# An arginine, a helix and a strand edge: fitting a minibinder to DprA

An arginine stood at the end of a target helix, a positive charge bordering a stretch of methionine and leucine side chains. It belonged to the DNA-processing protein DprA from Campylobacterales, the target of a 90-residue minibinder. Every complex described here was predicted, and every effect on binding was computed from those models rather than measured.

The target sequence, possibly a single domain of the protein: MIDKIDFHIKELDSMKKYPKELFYIGNKNILQKRKVSIVGSRKPNLYSQKMTHLLSQGLAQRDIVVVSGAAIGVDSIAHKAAKAQNTIAVVANGLDIKYPAINKRLIEEIETKGLMLSSYKEGEKARNYSFVQF

The starting binder: MTLKEAAEKYKEEPGAFEVTVEDKEELIEDAELIPEFKVGGYQVAAYVDEDGNYLIFIAGEDSLTLVPDSDMESAVEKLLDYIEEKLENQ

Predicted starting complex, target first:
């Protein structure tokens, strides 16, 4: 069920424009934990894949929530290495849209155990991806 | 300075530390292995020397943070310690 965040998120103050509405599916309580974003290539080389995995796994082990965008490549590795309960996915589409299709299962795990966030209303897709960085 | 020069100069450092680099783009340009990702706003670049050792470097907005280590897992631990320390100082 898609719902709205009704409290201020301090980490978003560093954005050029704080979103007017922020929608979520999942466990909004992990927003109270320390958070670090991992973003990168959709086609990472072997070195980047290993580094992403180790960094994300290490952050999660330290009880730091890993934030990424649910894209293929670095994003997917980061989400999987953190485990669903320790990650937030921020997407540039309405939360009714499970994109990309290859990540549908990953997205569903994050919805169930972690947190999905979007500033986009149902049905919306952004032409230019805009990532929220913590 | 170049990442190779920085790696040689600082290879004995036990952890992450900051140096000021006037041209971050030149520093990243010289890296032999450049991961295409950022962690907590830090662009991560890496260098692999002629012996196959990994030296991992991070650049900040106004400065360069170096994590000189020949072992990826050790360098990651130093980077994680640095990130956690920065989070505590927010």

In the starting model, the binder's first strand ran along a target strand, with binder Lys38 and Gly40 making backbone hydrogen bonds to target Val39 and Ser37. The binder's third helix lay against target Met51, Leu54, Leu55 and Leu59, and its acidic side chains met target Arg62, our opening arginine, as well as Arg34. Each candidate was made from the best design so far, which we will call the parent. Mutations always refer to the binder.

## 1. Phe37Glu, Ile56Tyr and Glu84His

With Phe37Glu, Ile56Tyr and Glu84His, predicted affinity fell. Binder Phe37 had nestled against target Ser48, Met51, Leu55 and Val74, whereas glutamate offered only a hydrogen bond to target Thr52. Binder Tyr56 left target Met51 for Tyr47, and binder His84 lacked the glutamate's salt bridges to target Arg34 and Arg62. Losses of both nonpolar contact and charge pairing probably contributed, and the starting design remained the parent.

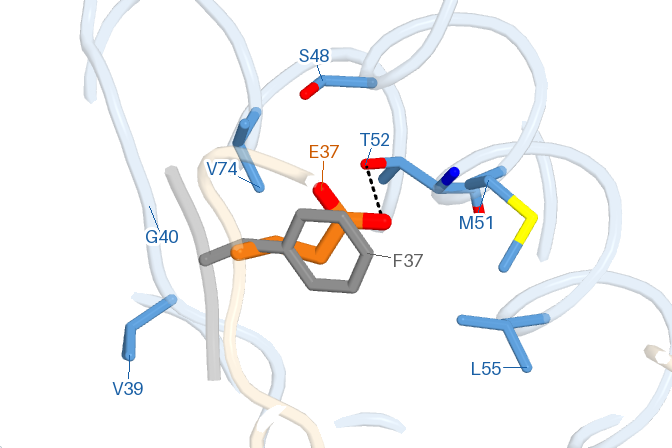
Phe37Glu, with the old side chain in gray, the new one in orange, and target residues including Met51, Thr52 and Leu55 in blue. Here and below, any dashes link polar atoms that lie close in one sampled model; the text goes by what most predictions agree on, which may be fewer bonds.

## 2. Lys38Met, Val44Met and Ile56Phe

Lys38Met, Val44Met and Ile56Phe lowered predicted affinity and were dropped. Binder position 38 lost its backbone hydrogen bond to target Val39, and position 44 its glancing contact with target Met51, while binder Phe56 still touched that methionine. A side chain can influence how its backbone sits, so looser strand pairing was a plausible cause.

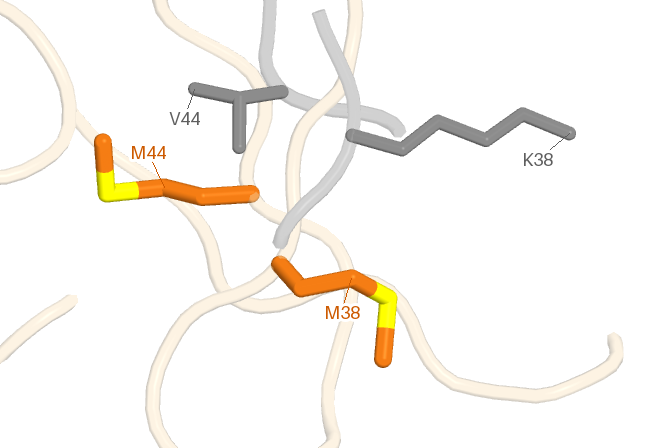
Lys38Met and Val44Met, with the parent overlaid on the new pose and no target residue near enough to draw.

## 3. Ile56Met, Leu80Asp and Ile83Tyr

Next came Ile56Met, Leu80Asp and Ile83Tyr, and predicted affinity fell sharply. This candidate could not be placed reliably on the target, so only the old contacts offered clues. Binder Leu80 had rested on target Leu55, Gly58, Leu59 and Arg62, where a short, charged aspartate might be costly to bury. Tyrosine at binder position 83 might also have crowded target Val36 and Leu59. The parent stayed.

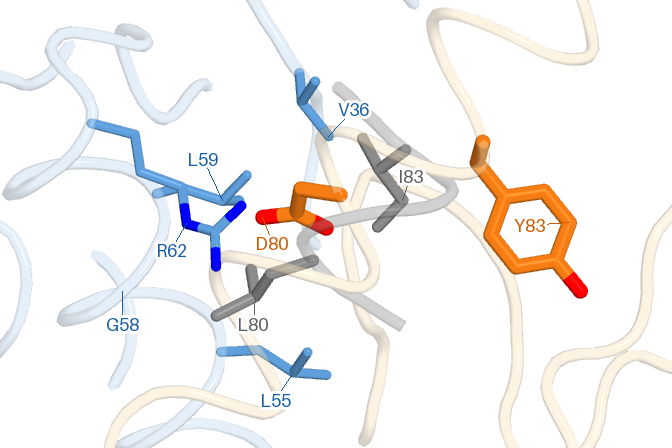
Leu80Asp and Ile83Tyr, overlaid on the parent's pose beside target Val36, Leu55, Gly58, Leu59 and Arg62.

## 4. Leu27Ala, Pro35Gly and Val39Asp

The candidate carrying Leu27Ala, Pro35Gly and Val39Asp lost predicted affinity and was set aside. Binder Pro35 had touched target Ser48, but glycine only grazed target Val39. Binder Asp39 gave up the valine's light contacts with target Val36, Ser37 and Leu55, while binder position 27 stayed off the interface. The binder also shifted, perhaps because added flexibility and charge unsettled its first strand.

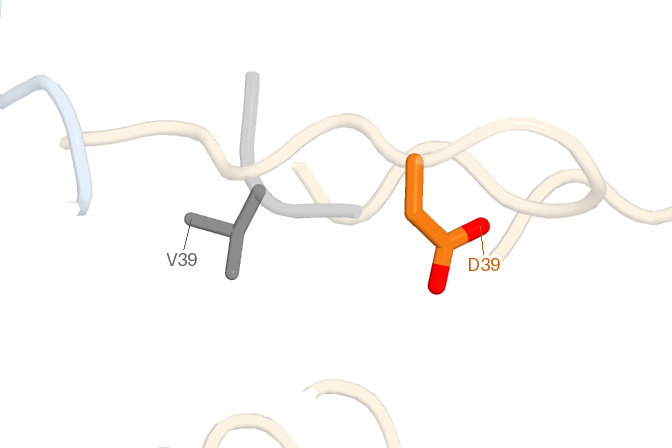
Val39Asp, with the parent superimposed on the new pose and no target residue within drawing range.

## 5. Ala16Ser, Pro35Gly and Val39Asp

When Ala16Ser accompanied Pro35Gly and Val39Asp, predicted affinity again fell, leaving the parent in place. Binder position 16 had no lasting target contact in either form. The pose moved once more, and binder Leu87 again left target Val36. This repetition implicated the shared strand mutations, though it could not separate them.

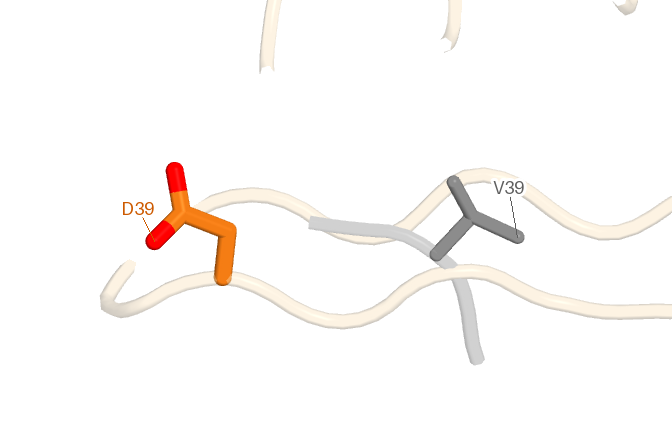
Val39Asp in this candidate's pose, with the parent overlaid and no target residue close enough to show.

## 6. Pro68Ala, Asp81Asn and Glu88Asp

With Pro68Ala, Asp81Asn and Glu88Asp, predicted affinity rose, and this candidate became the parent. Binder Glu88 had only brushed target Arg34, but the shorter aspartate formed a salt bridge with it. Binder Asn81 held target Arg62 through a hydrogen bond in place of a salt bridge, and binder position 68 remained away from the target. A better-placed carboxylate may have helped, although the binder's first strand also gained contacts and no mutation was tested alone.

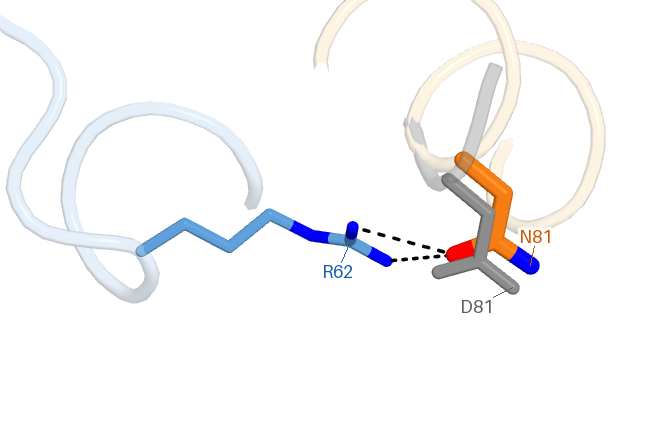
Asp81Asn beside target Arg62.

## 7. Met72Leu, Leu79Val and Ile83Ser

Met72Leu, Leu79Val and Ile83Ser brought predicted affinity down and were not kept. Binder Met72 had stretched across target Tyr47, Lys50, Met51 and Leu54, and leucine no longer reached the tyrosine. Binder Val79 still met target Leu55, but binder Ser83 lost the isoleucine's contact with target Val36. The shorter side chains seemed to cover the surface less completely.

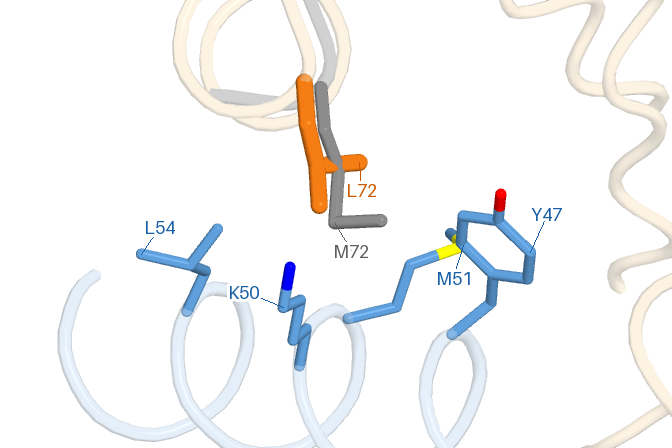
Met72Leu with target Tyr47, Lys50, Met51 and Leu54.

## 8. Leu80Tyr, Asn81Tyr and Leu87His

After Leu80Tyr, Asn81Tyr and Leu87His, predicted affinity dropped steeply, so the parent stood. Both tyrosines touched target Arg62, although binder position 80 lost target Gly58. Binder Leu87 had leaned on target Arg34, Val36 and Ile64, whereas histidine found no stable partner. The added rings apparently could not make up for uncovering that patch, and may themselves have fitted poorly.

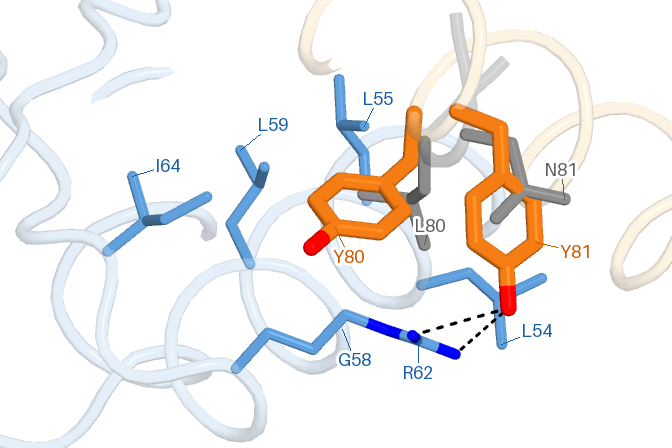
Leu80Tyr and Asn81Tyr near target Leu55, Gly58, Leu59 and Arg62.

## 9. Phe37Trp, Glu77Lys and Leu80Lys

Phe37Trp, Glu77Lys and Leu80Lys left predicted affinity about level, and the parent was retained. Binder Trp37 kept target Met51, lost Leu55, and added contact with Val74 and a hydrogen bond to Thr52. Binder Lys77 gave up the salt bridge to target Arg62, and binder Lys80 brought a like charge near it. The long hydrocarbon stem of that lysine still covered target Gly58 and Leu59, however, so it may have partly mimicked leucine while tryptophan offset the remaining cost.

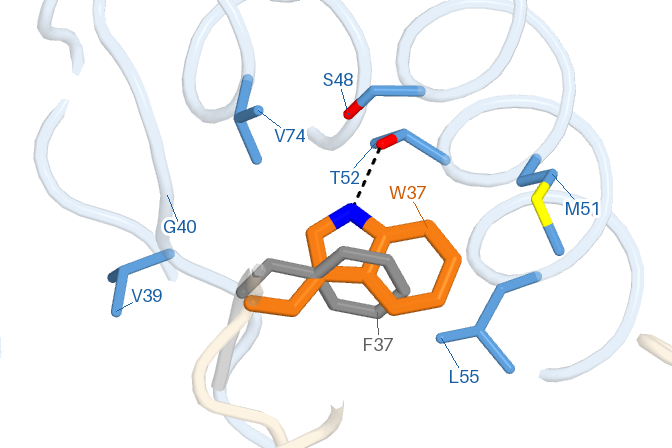
Phe37Trp among target Met51, Thr52, Leu55 and Val74.

## 10. Gly41Arg, Met72Gly and Leu87Glu

Combining Gly41Arg, Met72Gly and Leu87Glu produced a large fall in predicted affinity. Without a side chain, binder position 72 kept only a faint contact with target Leu54. Binder Glu87 lost target Val36 and Ile64 and scarcely reached Arg34, despite their opposite charges, while binder Arg41 engaged nothing consistently. Stripping nonpolar contact from both ends of the helix was the likely cost, and the candidate was discarded.

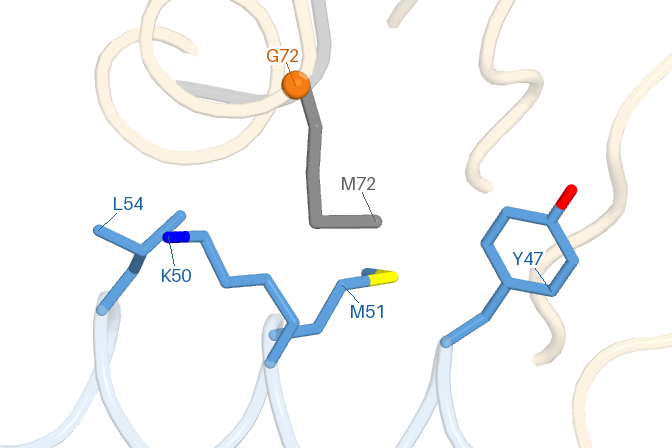
Met72Gly opposite target Tyr47, Lys50, Met51 and Leu54.

## 11. Ile34Val, Ile56Tyr and Glu84Tyr

For Ile34Val, Ile56Tyr and Glu84Tyr, predicted affinity declined, and the parent was unchanged. Binder positions 34 and 56 kept their target partners. Binder Tyr84 touched target Arg34, Arg62 and Ile64 and hydrogen-bonded to the first of these, but the glutamate's salt bridges were gone. This suggested that a neutral ring was a poor substitute for negative charge between the arginines.

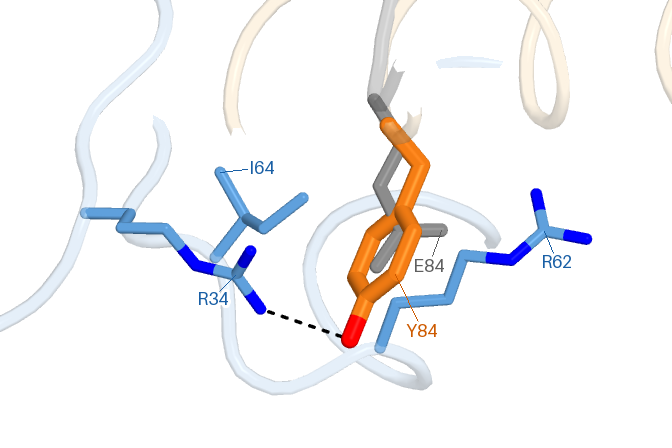
Glu84Tyr with target Arg34, Arg62 and Ile64.

## 12. Asp30Leu, Lys38Glu and Gly40Ser

Asp30Leu, Lys38Glu and Gly40Ser sent predicted affinity far below the parent's and went no further. Binder positions 38 and 40 kept their backbone pairing, the serine added hydrogen bonds to target Ser37, and binder position 30 stayed out of contact. Binder Ile34 and Pro35 did lose their hold around target Asn45, Tyr47 and Ser48, but the contacts did not readily explain so large a fall.

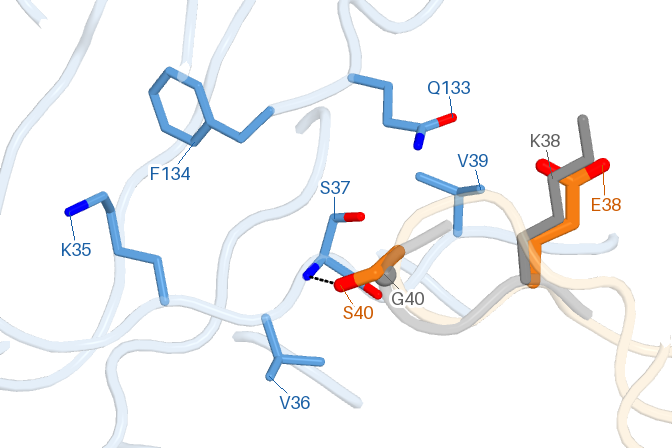
Lys38Glu and Gly40Ser alongside target Lys35, Val36, Ser37 and Val39.

## 13. Val76Pro, Leu80Phe and Leu87Ile

With Val76Pro, Leu80Phe and Leu87Ile, predicted affinity plunged. Binder Pro76 exchanged target Leu54 for Met51, binder Phe80 added target Arg62, and binder Ile87 lost target Val36 and Ile64. The pose shifted, breaking the backbone bond between binder Lys38 and target Val39. Proline, which cannot donate a helical hydrogen bond, may have combined with the bulkier ring to unseat the helix. None of these mutations was kept.

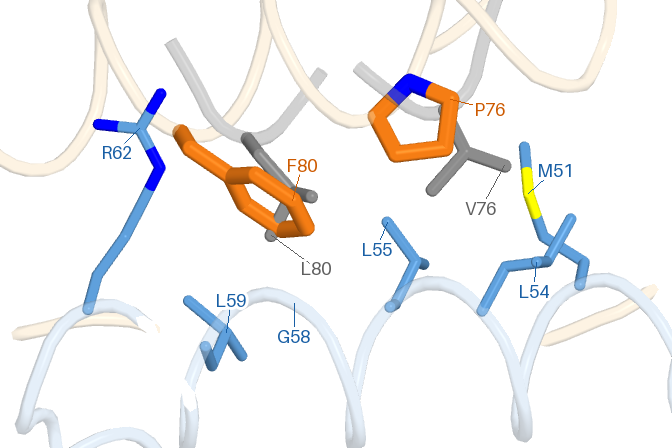
Leu80Phe and Val76Pro against target Met51, Leu54, Leu55, Gly58, Leu59 and Arg62.

## 14. Pro35Ala, Val48Lys and Leu55Val

Pro35Ala, Val48Lys and Leu55Val raised predicted affinity greatly, giving a new parent. Binder Val48 had simply touched target Tyr47; lysine preserved that contact and added a hydrogen bond. Binder position 35 moved from target Asn45 to Ser48, and the backbone of binder Ile34 now hydrogen-bonded to target Asn45. Removing proline's ring may have let the strand settle without making it as flexible as glycine would. Binder position 55 made no regular target contact, though an indirect contribution remained possible.

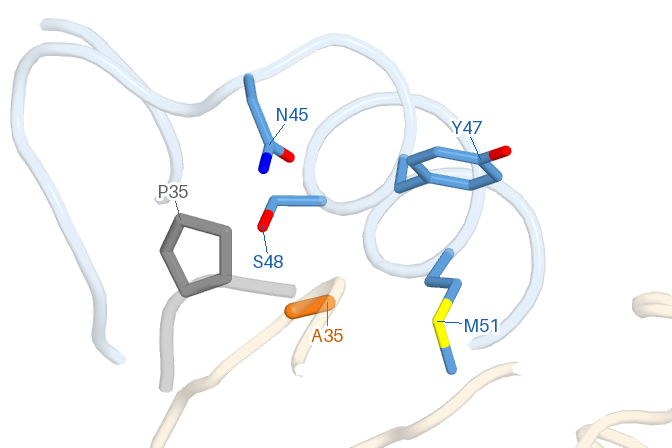
Pro35Ala near target Asn45, Tyr47, Ser48 and Met51.

## 15. Ile34Lys, Ala35Leu and Glu77Asp

Introducing Ile34Lys, Ala35Leu and Glu77Asp cut predicted affinity severely, and the parent held. Binder Lys34 lost the contacts with target Asn45 and Tyr47. Binder Leu35 left target Ser48 and merely skimmed residues around Thr52 and Leu55. Since binder Asp77 preserved the salt bridge to target Arg62, the strand mutations were the likelier cause.

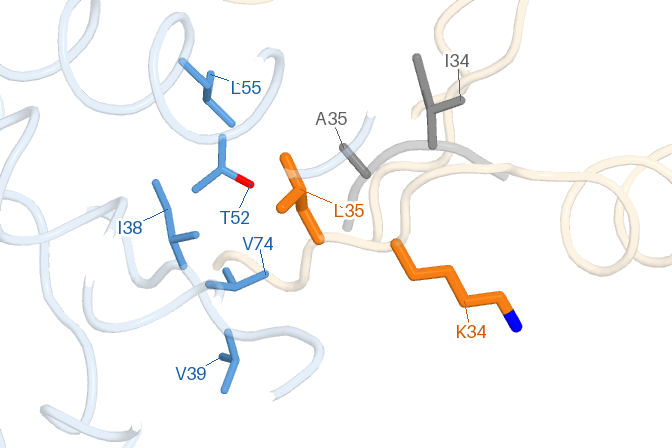
Ala35Leu and Ile34Lys, with the parent overlaid on the new pose, near target Ile38, Val39, Thr52, Leu55 and Val74.

## 16. Ile34Leu, Phe37Val and Asn81Ser

Under Ile34Leu, Phe37Val and Asn81Ser, predicted affinity fell. Binder Leu34 reproduced the isoleucine's contacts, but binder Val37 reached only target Met51, where phenylalanine had also covered Leu55. Binder Ser81 lost the hydrogen bond to target Arg62. Insufficient reach at either position could have accounted for the result, and the parent was kept.

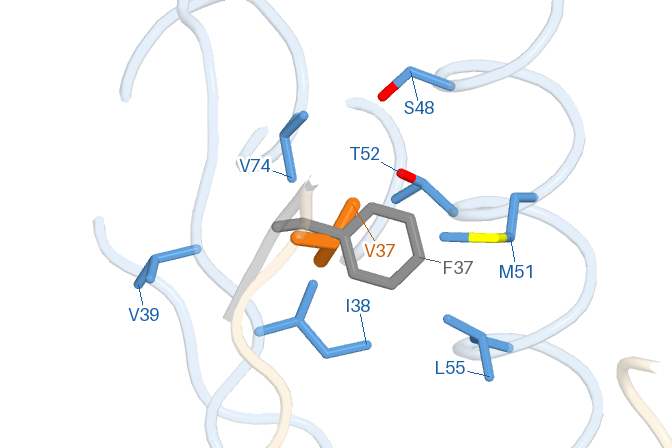
Phe37Val with target residues including Met51, Thr52, Leu55 and Val74.

## 17. Ala35Asn, Lys48Leu and Glu84Pro

The candidate with Ala35Asn, Lys48Leu and Glu84Pro suffered a heavy loss of predicted affinity and was passed over. Binder Asn35 gained a hydrogen bond to target Ser48, while binder Leu48 lost the one to target Tyr47. Binder Pro84 forfeited the salt bridges to target Arg34 and Arg62. It probably distorted the helix too, since nearby binder Leu87 lost target Arg34 and Ile64.

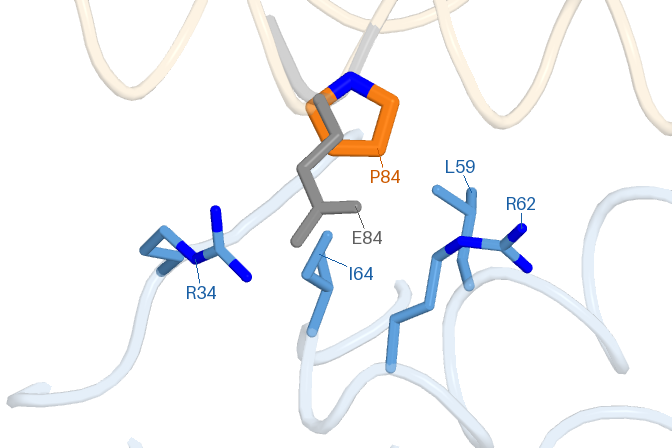
Glu84Pro beside target Arg34, Leu59, Arg62 and Ile64.

## 18. Val76Tyr, Glu84Lys and Asp88Tyr

Val76Tyr, Glu84Lys and Asp88Tyr drove predicted affinity sharply down and were not adopted. Binder Tyr76 kept the valine's partners, target Leu54 and Leu55, and both new tyrosines hydrogen-bonded to the target backbone. Yet binder positions 84 and 88 lost their salt bridges, and the new lysine put positive charge beside target Arg62. The poorer charge match probably outweighed the added bonds.

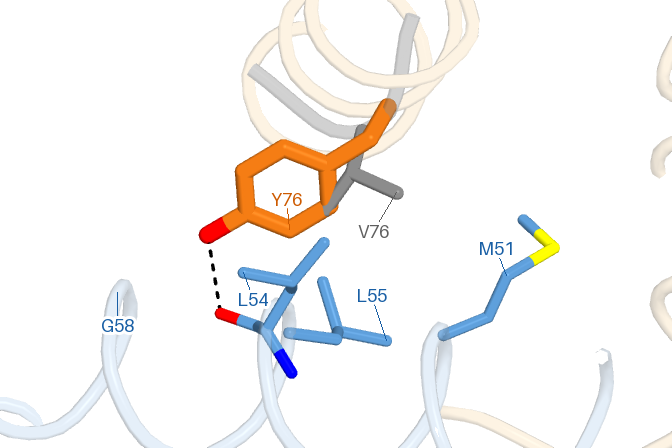
Val76Tyr facing target Met51, Leu54, Leu55 and Gly58.

## What the predictions favored

The best design overall was candidate 14, with a confidently modelled interface and predicted affinity far above the start. It carried Pro35Ala, Val48Lys and Leu55Val on top of Pro68Ala, Asp81Asn and Glu88Asp.

Its sequence: MTLKEAAEKYKEEPGAFEVTVEDKEELIEDAELIAEFKVGGYQVAAYKDEDGNYVIFIAGEDSLTLVADSDMESAVEKLLNYIEEKLDNQ

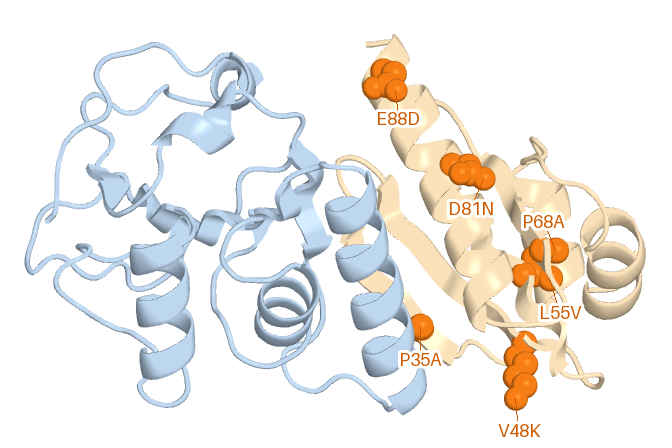
The whole final complex, with the target in pale blue, the binder in pale orange, and side chains that differ from the start as orange spheres.

Because mutations came in groups, the preferences at single positions remained inferences. Along the first strand and adjoining loop, the predictions favored backbone pairing from binder positions 38 and 40, a nonpolar isoleucine at 34, a small alanine at 35, and an aromatic ring at 37 against target Met51. Nearby, binder Ile56 suited that same methionine, and binder Lys48 offered target Tyr47 both contact and a hydrogen bond.

On the third helix, they favored a nonpolar face of binder Met72, Val76, Leu79, Leu80, Ile83 and Leu87, although lysine at 80 was tolerated in one combination. Target Arg34 and Arg62 were best met by acidic side chains at binder positions 84 and 88, while a neutral asparagine sufficed at 81.

What the predictions argued against was proline within that helix, glycine at binder position 35 paired with aspartate at 39, less reach at 72, polar replacements at 87, aspartate or bulky rings at 80, and loss of the negative charge at 84, between the target's arginines.